Design review of an antibody Fv against a DUF2794 domain-containing protein

The starting design is an antibody Fv that sits against a helical stretch of a DUF2794 domain-containing protein, mainly through CDR-H2 and CDR-H3. All structures and binding effects here are computed, not measured.

Target: MSDVLSFDDHPPARPVLANRPGRDLATIFFDRRELRLILDIYGYMVARGEWRDYAIGQHRDSCTFAVFRRTADGALYRIRKEPALANRQGAYSVVSASGQVLKRGRELAQVLKVFDKKRLRVVD

Starting design: VH: QVQLVQSGAEVKKPGASVKVSCKASGYTFTSYDINWVRQAPGQGLEWMGDILVRFDLAQYDKKFQGRVTMTRDTSISTAYMELSRLRSDDTAVYYCARIKLLGKDHRSMDVWGQGTTVTVSS VL: DIQMTQSPSFLSASVGDRVTITCRASQGINNYLAWYQQKPEKAPKRLIYAASRLASGVPSRFSGSGSGTEFTLTISSLQPEDFATYYCQQTYSSYYTFGQGTKLEIK

Modelled complex:
Amino acid sequence: MSDVLSFDDHPPARPVLANRPGRDLATIFFDRRELRLILDIYGYMVARGEWRDYAIGQHRDSCTFAVFRRTADGALYRIRKEPALANRQGAYSVVSASGQVLKRGRELAQVLKVFDKKRLRVVD
Amino acid sequence: QVQLVQSGAEVKKPGASVKVSCKASGYTFTSYDINWVRQAPGQGLEWMGDILVRFDLAQYDKKFQGRVTMTRDTSISTAYMELSRLRSDDTAVYYCARIKLLGKDHRSMDVWGQGTTVTVSS
Amino acid sequence: DIQMTQSPSFLSASVGDRVTITCRASQGINNYLAWYQQKPEKAPKRLIYAASRLASGVPSRFSGSGSGTEFTLTISSLQPEDFATYYCQQTYSSYYTFGQGTKLEIK
Repeated sequence: MSDVLSFDDHPPARPVLANRPGRDLATIFFDRRELRLILDIYGYMVARGEWRDYAIGQHRDSCTFAVFRRTADGALYRIRKEPALANRQGAYSVVSASGQVLKRGRELAQVLKVFDKKRLRVVD
Repeated sequence: QVQLVQSGAEVKKPGASVKVSCKASGYTFTSYDINWVRQAPGQGLEWMGDILVRFDLAQYDKKFQGRVTMTRDTSISTAYMELSRLRSDDTAVYYCARIKLLGKDHRSMDVWGQGTTVTVSS
Repeated sequence: DIQMTQSPSFLSASVGDRVTITCRASQGINNYLAWYQQKPEKAPKRLIYAASRLASGVPSRFSGSGSGTEFTLTISSLQPEDFATYYCQQTYSSYYTFGQGTKLEIK
């Protein structure tokens, strides 16, 4: 798991998802569209006080966007991309703190709807 | 005072490239995305693409894919848009505008640069 | 891509009139709709966001309504300084598209 970050803190010197010159290993990452979708729900949940910090993990087989209330308590949820499952149950999933898959699918926007009940009331 | 200040007017020949800068001040640069919008003479607004400043990740409208590059330098709070292989119909005013990265603005553009006129002619 | 169609393209009205400009999306965009005002030789200025939320510093005679596919911008009592071109924009999809604009002239 990469370093935990807060959007209310100073910006990092380099983005976690930026090109990292000198890396030879292929890693899985979220692209621009995927990250925008995640940030929409993240921003909503931060505004509600539900989430405070995040961490992005990038690995050979997967990447995760983990969300925290407090880092000492561990991640509340992990939004995960596993490209190997794209043609099976789907590459995207939301995983609970206990490690249980709450929703999986082929379209990230649909998988993120697992958070919808917490989302709609802030729009107004 | 929140501002986006763009580089000056450019005159280019067909086939050349142009790089427009957009310097931010008065706010935390990495808390906003920078969008680029152009407007040909007498025409409407045309969205070209954006960059998530914090993550250094850009996307482009299909019309410009392959000809446009959007970048930023967080050390000087500046975003850039470079358009290559210019044609006469690229003559336009080019605007940068910010969108709050995390917020309730529904990705609307709250602050715009003053615009940069790019003229492409023989 | 989501197409945004404004009507009318051109509108002439007198000071004090109530003016309504409409914007239609080719598919549902919830309330991801903004309105901008652009005066000649100037950058656009945000008036309305989230379909109906008034931006800071914008006079209360401006209002927005609608959701889904149909949206309106209303100026309740037109002032001379409201001469401008007005644009709607959707930000629901990955590509943010503008309407073609409505030019408002004051009689």

Numbering is sequential along each chain. In CDR-H2, heavy-chain D50 forms a salt bridge with target R32, and heavy-chain L52, L57 and Q59 gather around the same arginine. Heavy-chain F55 lies against target F7, L35 and L39. In CDR-H3, heavy-chain L101 and L102 also reach target F7, while heavy-chain R107 pairs with target D40. Heavy-chain D33 pairs with target R36, and light-chain S94 and Y95 meet target R33. Each trial modifies the working design, meaning the best so far, and is compared with it.

Trial 1 is heavy-chain L102Y, replacing a CDR-H3 leucine that touches target F7, L39, Y42 and G43. Predicted binding deteriorates, and the starting design stays. The variant cannot be placed reliably on the target, so its contacts are unknown. Possibly the loop, as it stands in this design, cannot seat the larger, stiffer ring.

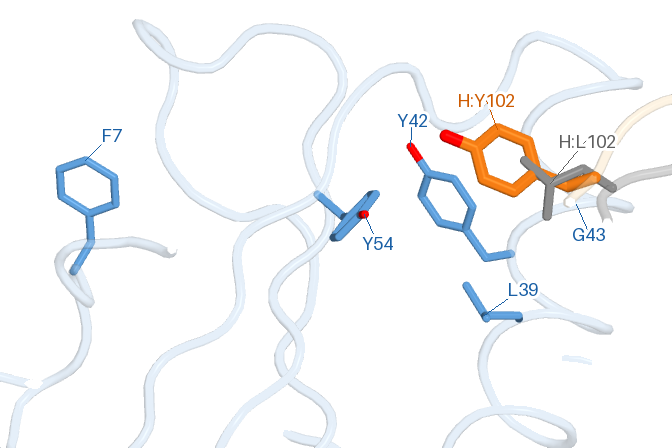
Heavy-chain L102Y, with the old side chain in gray, the new one in orange, and target F7, L39, Y42, G43 and Y54 in blue. Each close-up shows one of several predicted models, with close polar atoms joined by dashes; the text goes by what most predictions agree on, which may be fewer bonds.

Trial 2 is heavy-chain K100N, at a CDR-H3 lysine with no lasting target contact. The prediction is that it strengthens binding, and it joins the working design. The asparagine makes no lasting contact either, but the binder shifts: heavy-chain L101 gains target L39, heavy-chain L102 loses it, and heavy-chain F55 leaves target F7. The benefit is probably indirect, from a reshaped loop or less positive charge near an arginine-rich surface.

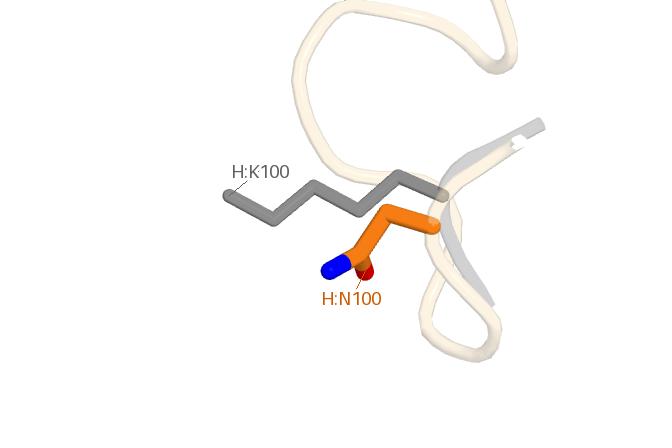
Heavy-chain K100N, with no target residue near enough to draw.

Trial 3 is heavy-chain G103F, at a CDR-H3 glycine that only grazes target R36. With it in place, the binder is predicted to fall far short of the working design. No dependable pose emerges. The loop may need glycine's backbone freedom, or there may be no room for a ring beside the target helix.

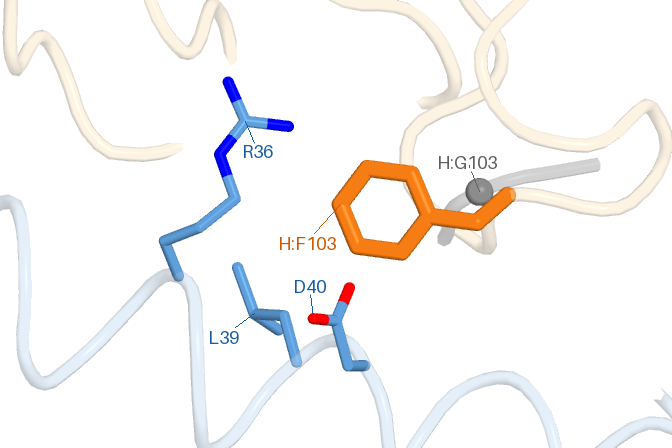
Heavy-chain G103F with target R36, L39 and D40.

Trial 4 is heavy-chain D56E, lengthening a CDR-H2 acid that has no regular partner on the target. Computed binding remains comparable, and the aspartate stays. The glutamate also finds no partner, so keeping the charge while adding reach seems to change little.

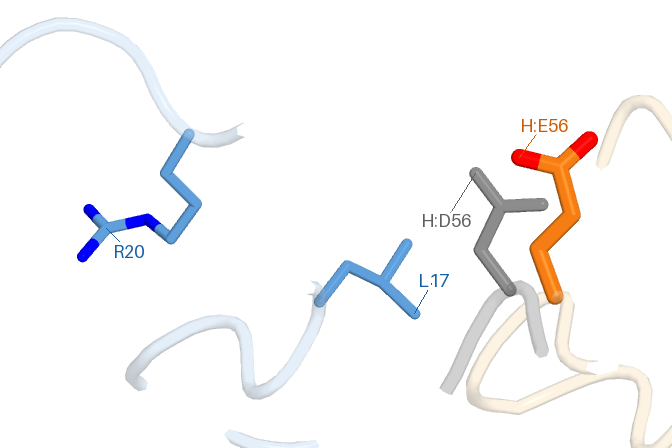
Heavy-chain D56E with target L17 and R20.

Trial 5 is heavy-chain R54Y/L102G. The CDR-H2 arginine rests against target A13, and the leucine against target F7, Y42 and G43. The pair is expected to weaken binding greatly and is dropped. The model cannot position this variant with confidence. Stripping the side chain from a hydrophobic contact is a plausible cause, but neither substitution is tested alone.

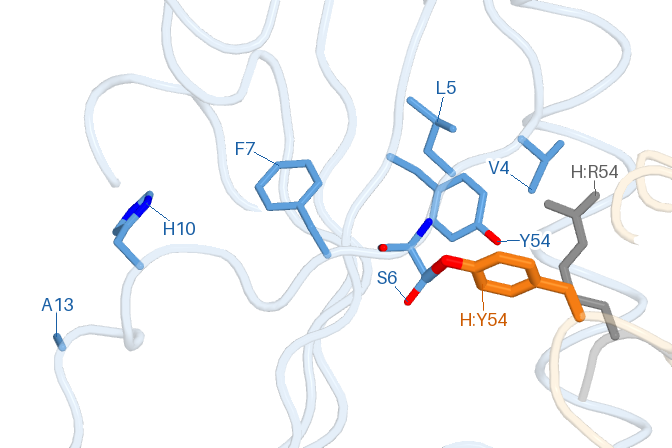
Heavy-chain R54Y with target residues including F7, H10, A13 and Y54.

Trial 6 is heavy-chain S31N/L102Y. The CDR-H1 serine has no persistent contact, while the leucine still meets target F7, Y42 and G43. With both in place, the modelled binder appears to outbind the working design, and both are carried forward. In a shifted pose, heavy-chain N31 remains unengaged, while heavy-chain Y102 lies against target L39, Y42 and Y54 and hydrogen-bonds to that last tyrosine.

A ring with a polar tip plausibly suits this patch of leucine and tyrosines. Yet the same substitution loses in trial 1, so its value seems to depend on heavy-chain K100N, S31N or both, and the gain cannot be assigned to the tyrosine alone.

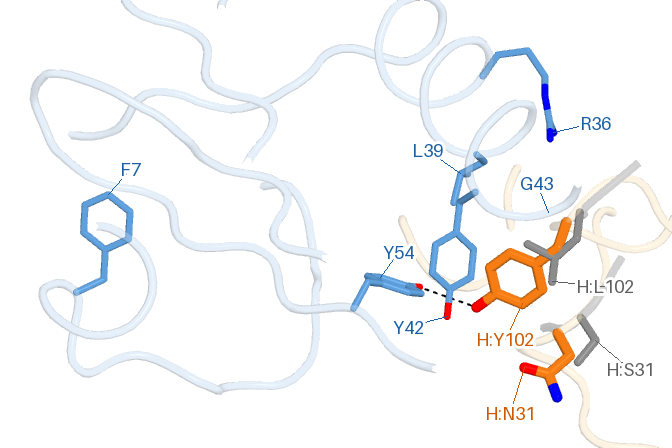
Heavy-chain S31N/L102Y with target F7, R36, L39, Y42, G43 and Y54.

Trial 7 is light-chain Y96F, removing the hydroxyl from a CDR-L3 tyrosine that just brushes target R36. Predicted binding stays about the same, and the tyrosine is kept. The phenylalanine holds no contact. As the pose shifts, heavy-chain Y32 hydrogen-bonds to target D8 and heavy-chain Y102 reaches target F7, without net benefit. The hydroxyl appears dispensable.

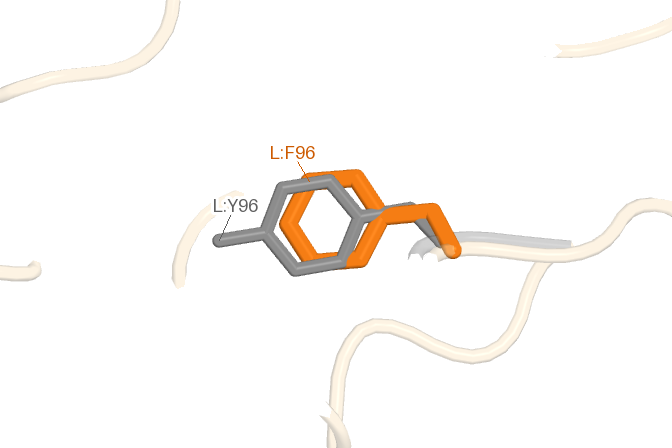
Light-chain Y96F, with the old binder laid onto the new pose and no target residue near enough to draw.

Trial 8 is heavy-chain D56N, neutralizing an aspartate that in the current pose forms a salt bridge with target R14. The calculation suggests binding is essentially unchanged, and the substitution is not adopted. The asparagine loses the bridge, and the binder moves so that heavy-chain Y102 touches target F7. Either the bridge is worth little or the new contact offsets its loss.

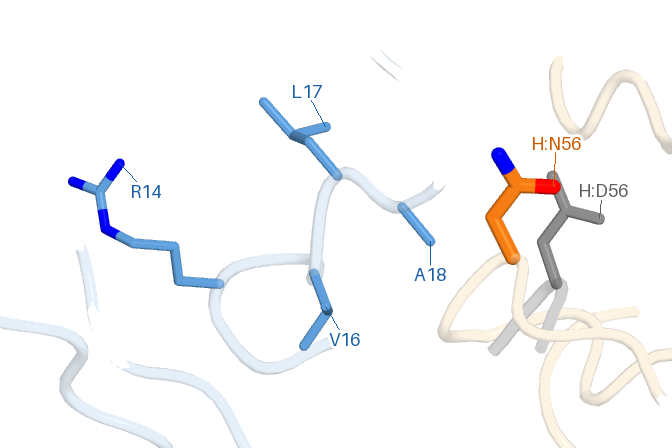
Heavy-chain D56N with target R14, V16, L17 and A18.

Trial 9 is heavy-chain F55I, at a CDR-H2 ring now nestled against target L35, Y54 and I56. With isoleucine there, the binder is predicted to underperform the working design by a wide margin. Its placement becomes uncertain. Hydrophobicity alone seems insufficient, as a shorter, branched side chain probably cannot span the target's helix and strand the way the ring does.

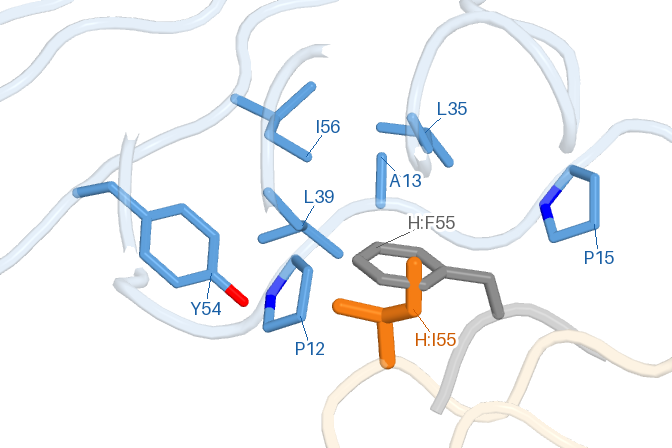
Heavy-chain F55I with target residues including L35, L39, Y54 and I56.

Trial 10 is heavy-chain L52R/L101P. The first leucine leans on target R32, and the second touches target L39 and makes a backbone hydrogen bond to target R36. Modelled binding deteriorates sharply, and both leucines stay. There is no trustworthy pose to inspect. Arginine would bring positive charge up to target R32, and proline could distort the hydrogen-bonding backbone, so either might be responsible.

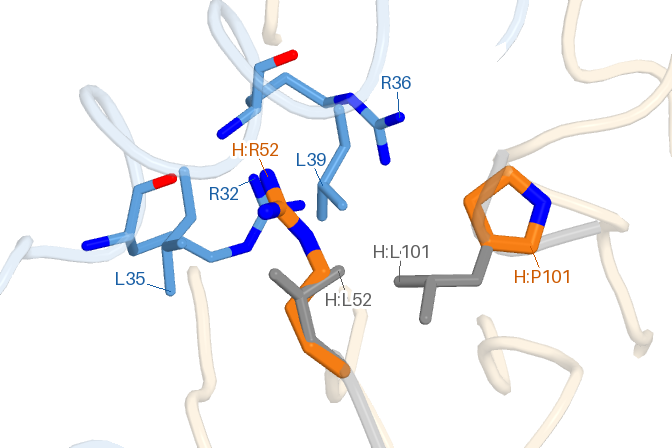
Heavy-chain L52R/L101P laid onto the earlier pose, with target R32, L35, R36 and L39.

Trial 11 is heavy-chain L57R, at another CDR-H2 leucine flanking target R32. It is predicted to weaken binding severely and is set aside. The variant settles into no clear position. Repulsion is the likely reason, since a nonpolar neighbor of the target arginine now shares its charge.

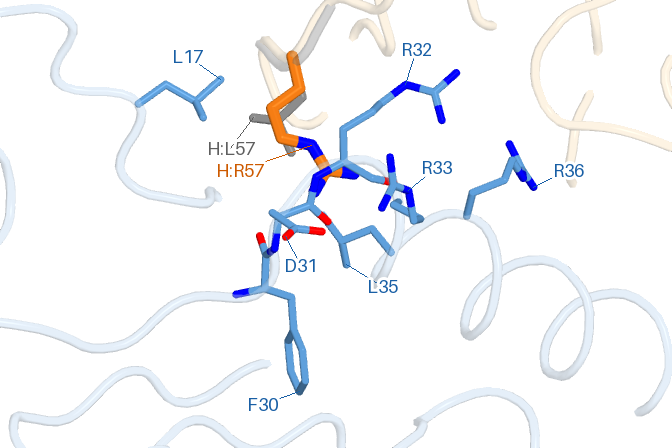
Heavy-chain L57R laid onto the earlier pose, with target residues including L17, R32, R33 and R36.

Trial 12 is heavy-chain D50Q, replacing the acid that pairs with target R32. With glutamine in place, the computed binder ranks far below the working design. Its contacts cannot be read reliably. Glutamine can hydrogen-bond but cannot balance the arginine's charge, which suggests that this salt bridge helps anchor the interface.

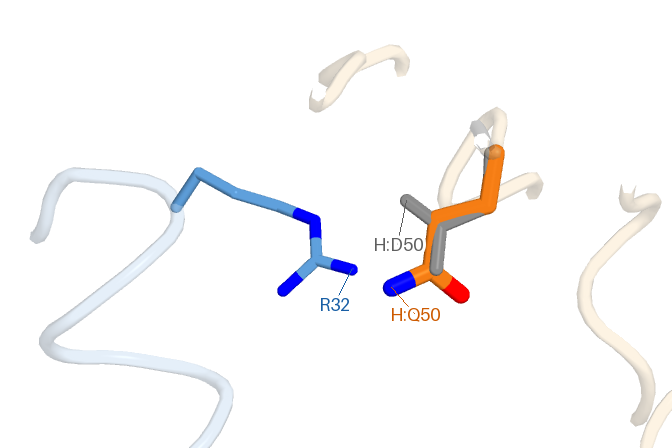
Heavy-chain D50Q laid onto the earlier pose, with target R32.

Trial 13 is heavy-chain L52M, at the leucine leaning on target R32. Predicted binding improves, and the methionine enters the working design. It touches both target R32 and R36, and the adjusted pose adds a backbone hydrogen bond between heavy-chain L57 and target R32. A flexible, unbranched, uncharged side chain probably fits better along the aliphatic stems of these arginines, which lie about a helical turn apart.

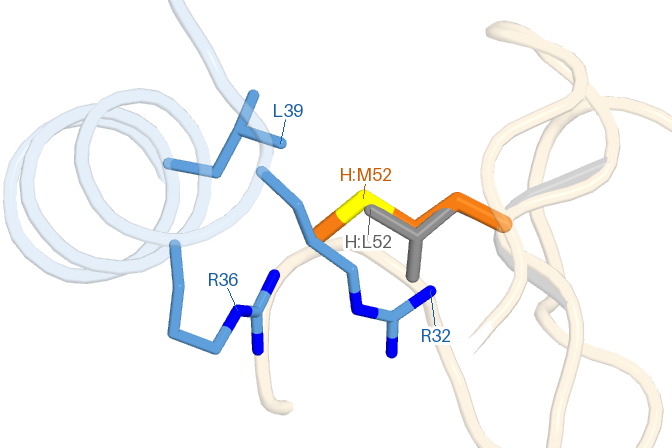
Heavy-chain L52M with target R32, R36 and L39, the old binder laid onto the new pose.

Trial 14 is heavy-chain D50W/M52Y, exchanging the salt-bridge partner of target R32 and the methionine against target R32 and R36 for aromatics. The expectation is much weaker binding, and neither is kept. No credible pose results. Rings can stack on arginine, but here they probably crowd the site, and the lost charge may be explanation enough, given trial 12.

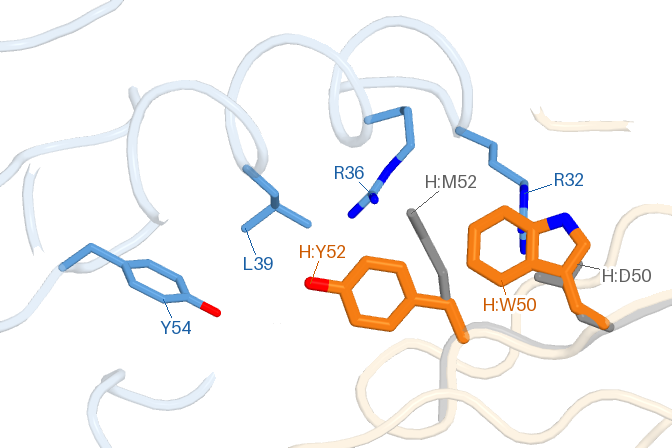
Heavy-chain D50W/M52Y laid onto the earlier pose, with target R32, R36, L39 and Y54.

Trial 15 is heavy-chain Y32N/L101E. The CDR-H1 tyrosine has no stable contact, while the leucine touches target L39 and makes a backbone hydrogen bond to target R36. With this pair, the binder is predicted to trail the working design badly. The glutamate loses both contacts and meets target F7 instead. In the altered pose, heavy-chain R107 presses against target R36, and heavy-chain Y102 loses its hydrogen bond to target Y54. An acid likely suits this nonpolar spot poorly, though the CDR-H1 substitution may contribute.

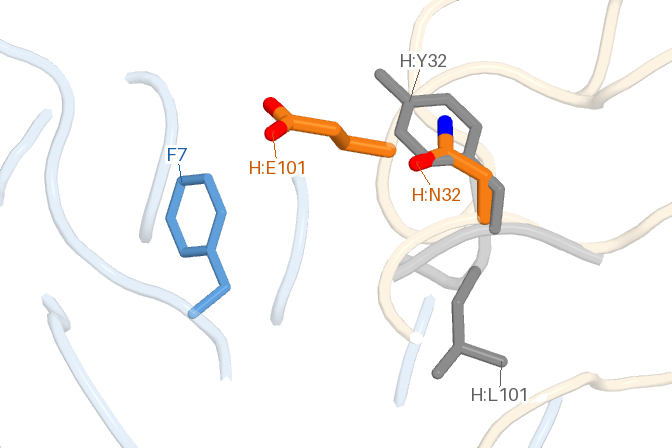
Heavy-chain Y32N/L101E with target F7, the old binder laid onto the new pose.

Trial 16 is heavy-chain Y32R/L57I, changing the same tyrosine along with the leucine that touches target R32 and makes a backbone hydrogen bond to it. Computed binding deteriorates greatly, and the working design stands. The isoleucine keeps both interactions, and the new arginine finds no steady partner. The pose moves, however, separating heavy-chain M52 from target R36 and breaking the hydrogen bond between heavy-chain Y102 and target Y54. Added positive charge or altered branching could be responsible. Since trial 15 also removes heavy-chain Y32, that ring may support the binding loops, but no variant isolates it.

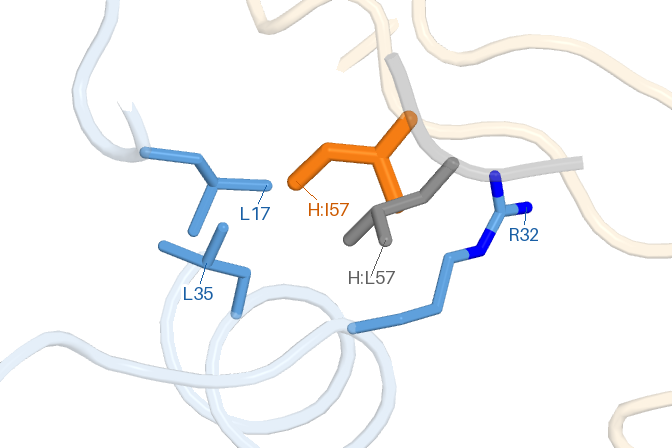
Heavy-chain L57I with target L17, R32 and L35.

The best design overall is that of trial 13, carrying heavy-chain S31N/L52M/K100N/L102Y and an unchanged light chain. It is predicted to bind far better than the start, and its interface is modelled with confidence.

Final design: VH: QVQLVQSGAEVKKPGASVKVSCKASGYTFTNYDINWVRQAPGQGLEWMGDIMVRFDLAQYDKKFQGRVTMTRDTSISTAYMELSRLRSDDTAVYYCARINLYGKDHRSMDVWGQGTTVTVSS VL: DIQMTQSPSFLSASVGDRVTITCRASQGINNYLAWYQQKPEKAPKRLIYAASRLASGVPSRFSGSGSGTEFTLTISSLQPEDFATYYCQQTYSSYYTFGQGTKLEIK

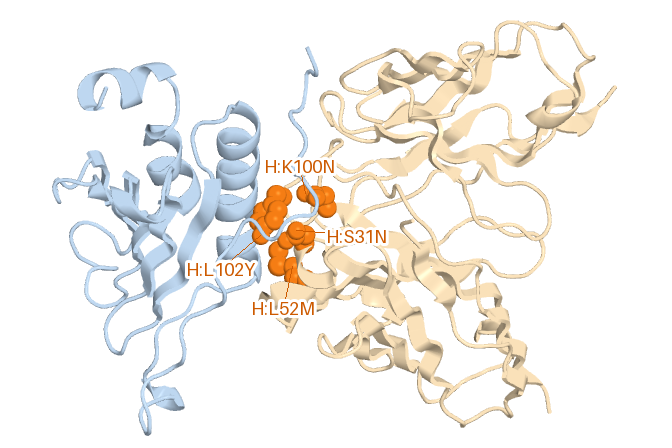
The final complex, with the target in pale blue, the binder in pale orange and side chains that differ from the start as orange spheres.

The predictions favor a binder that surrounds target R32 with an acid and uncharged neighbors: aspartate at heavy-chain 50, methionine at 52 reaching on to target R36, and leucine at 57. On the adjoining hydrophobic surface, they favor phenylalanine at heavy-chain 55 against target L35 and I56, and leucine at heavy-chain 101 against target L39. Tyrosine at heavy-chain 102 covers target F7, L39, Y42 and Y54, but is favored only in designs that also carry heavy-chain N100 and N31. Heavy-chain Q59 against target R32 and heavy-chain R107 paired with target D40 complete the interface, though neither is varied.

Conservative substitutions at heavy-chain 56 and light-chain 96 make little predicted difference. The predictions argue against positive charge beside target R32, losing the acid at heavy-chain 50 or the ring at 55, and adding bulk at heavy-chain G103. Less certainly, because they come from paired substitutions, they also argue against replacing heavy-chain Y32, putting proline or an acid at heavy-chain 101, and cutting heavy-chain 102 back to glycine.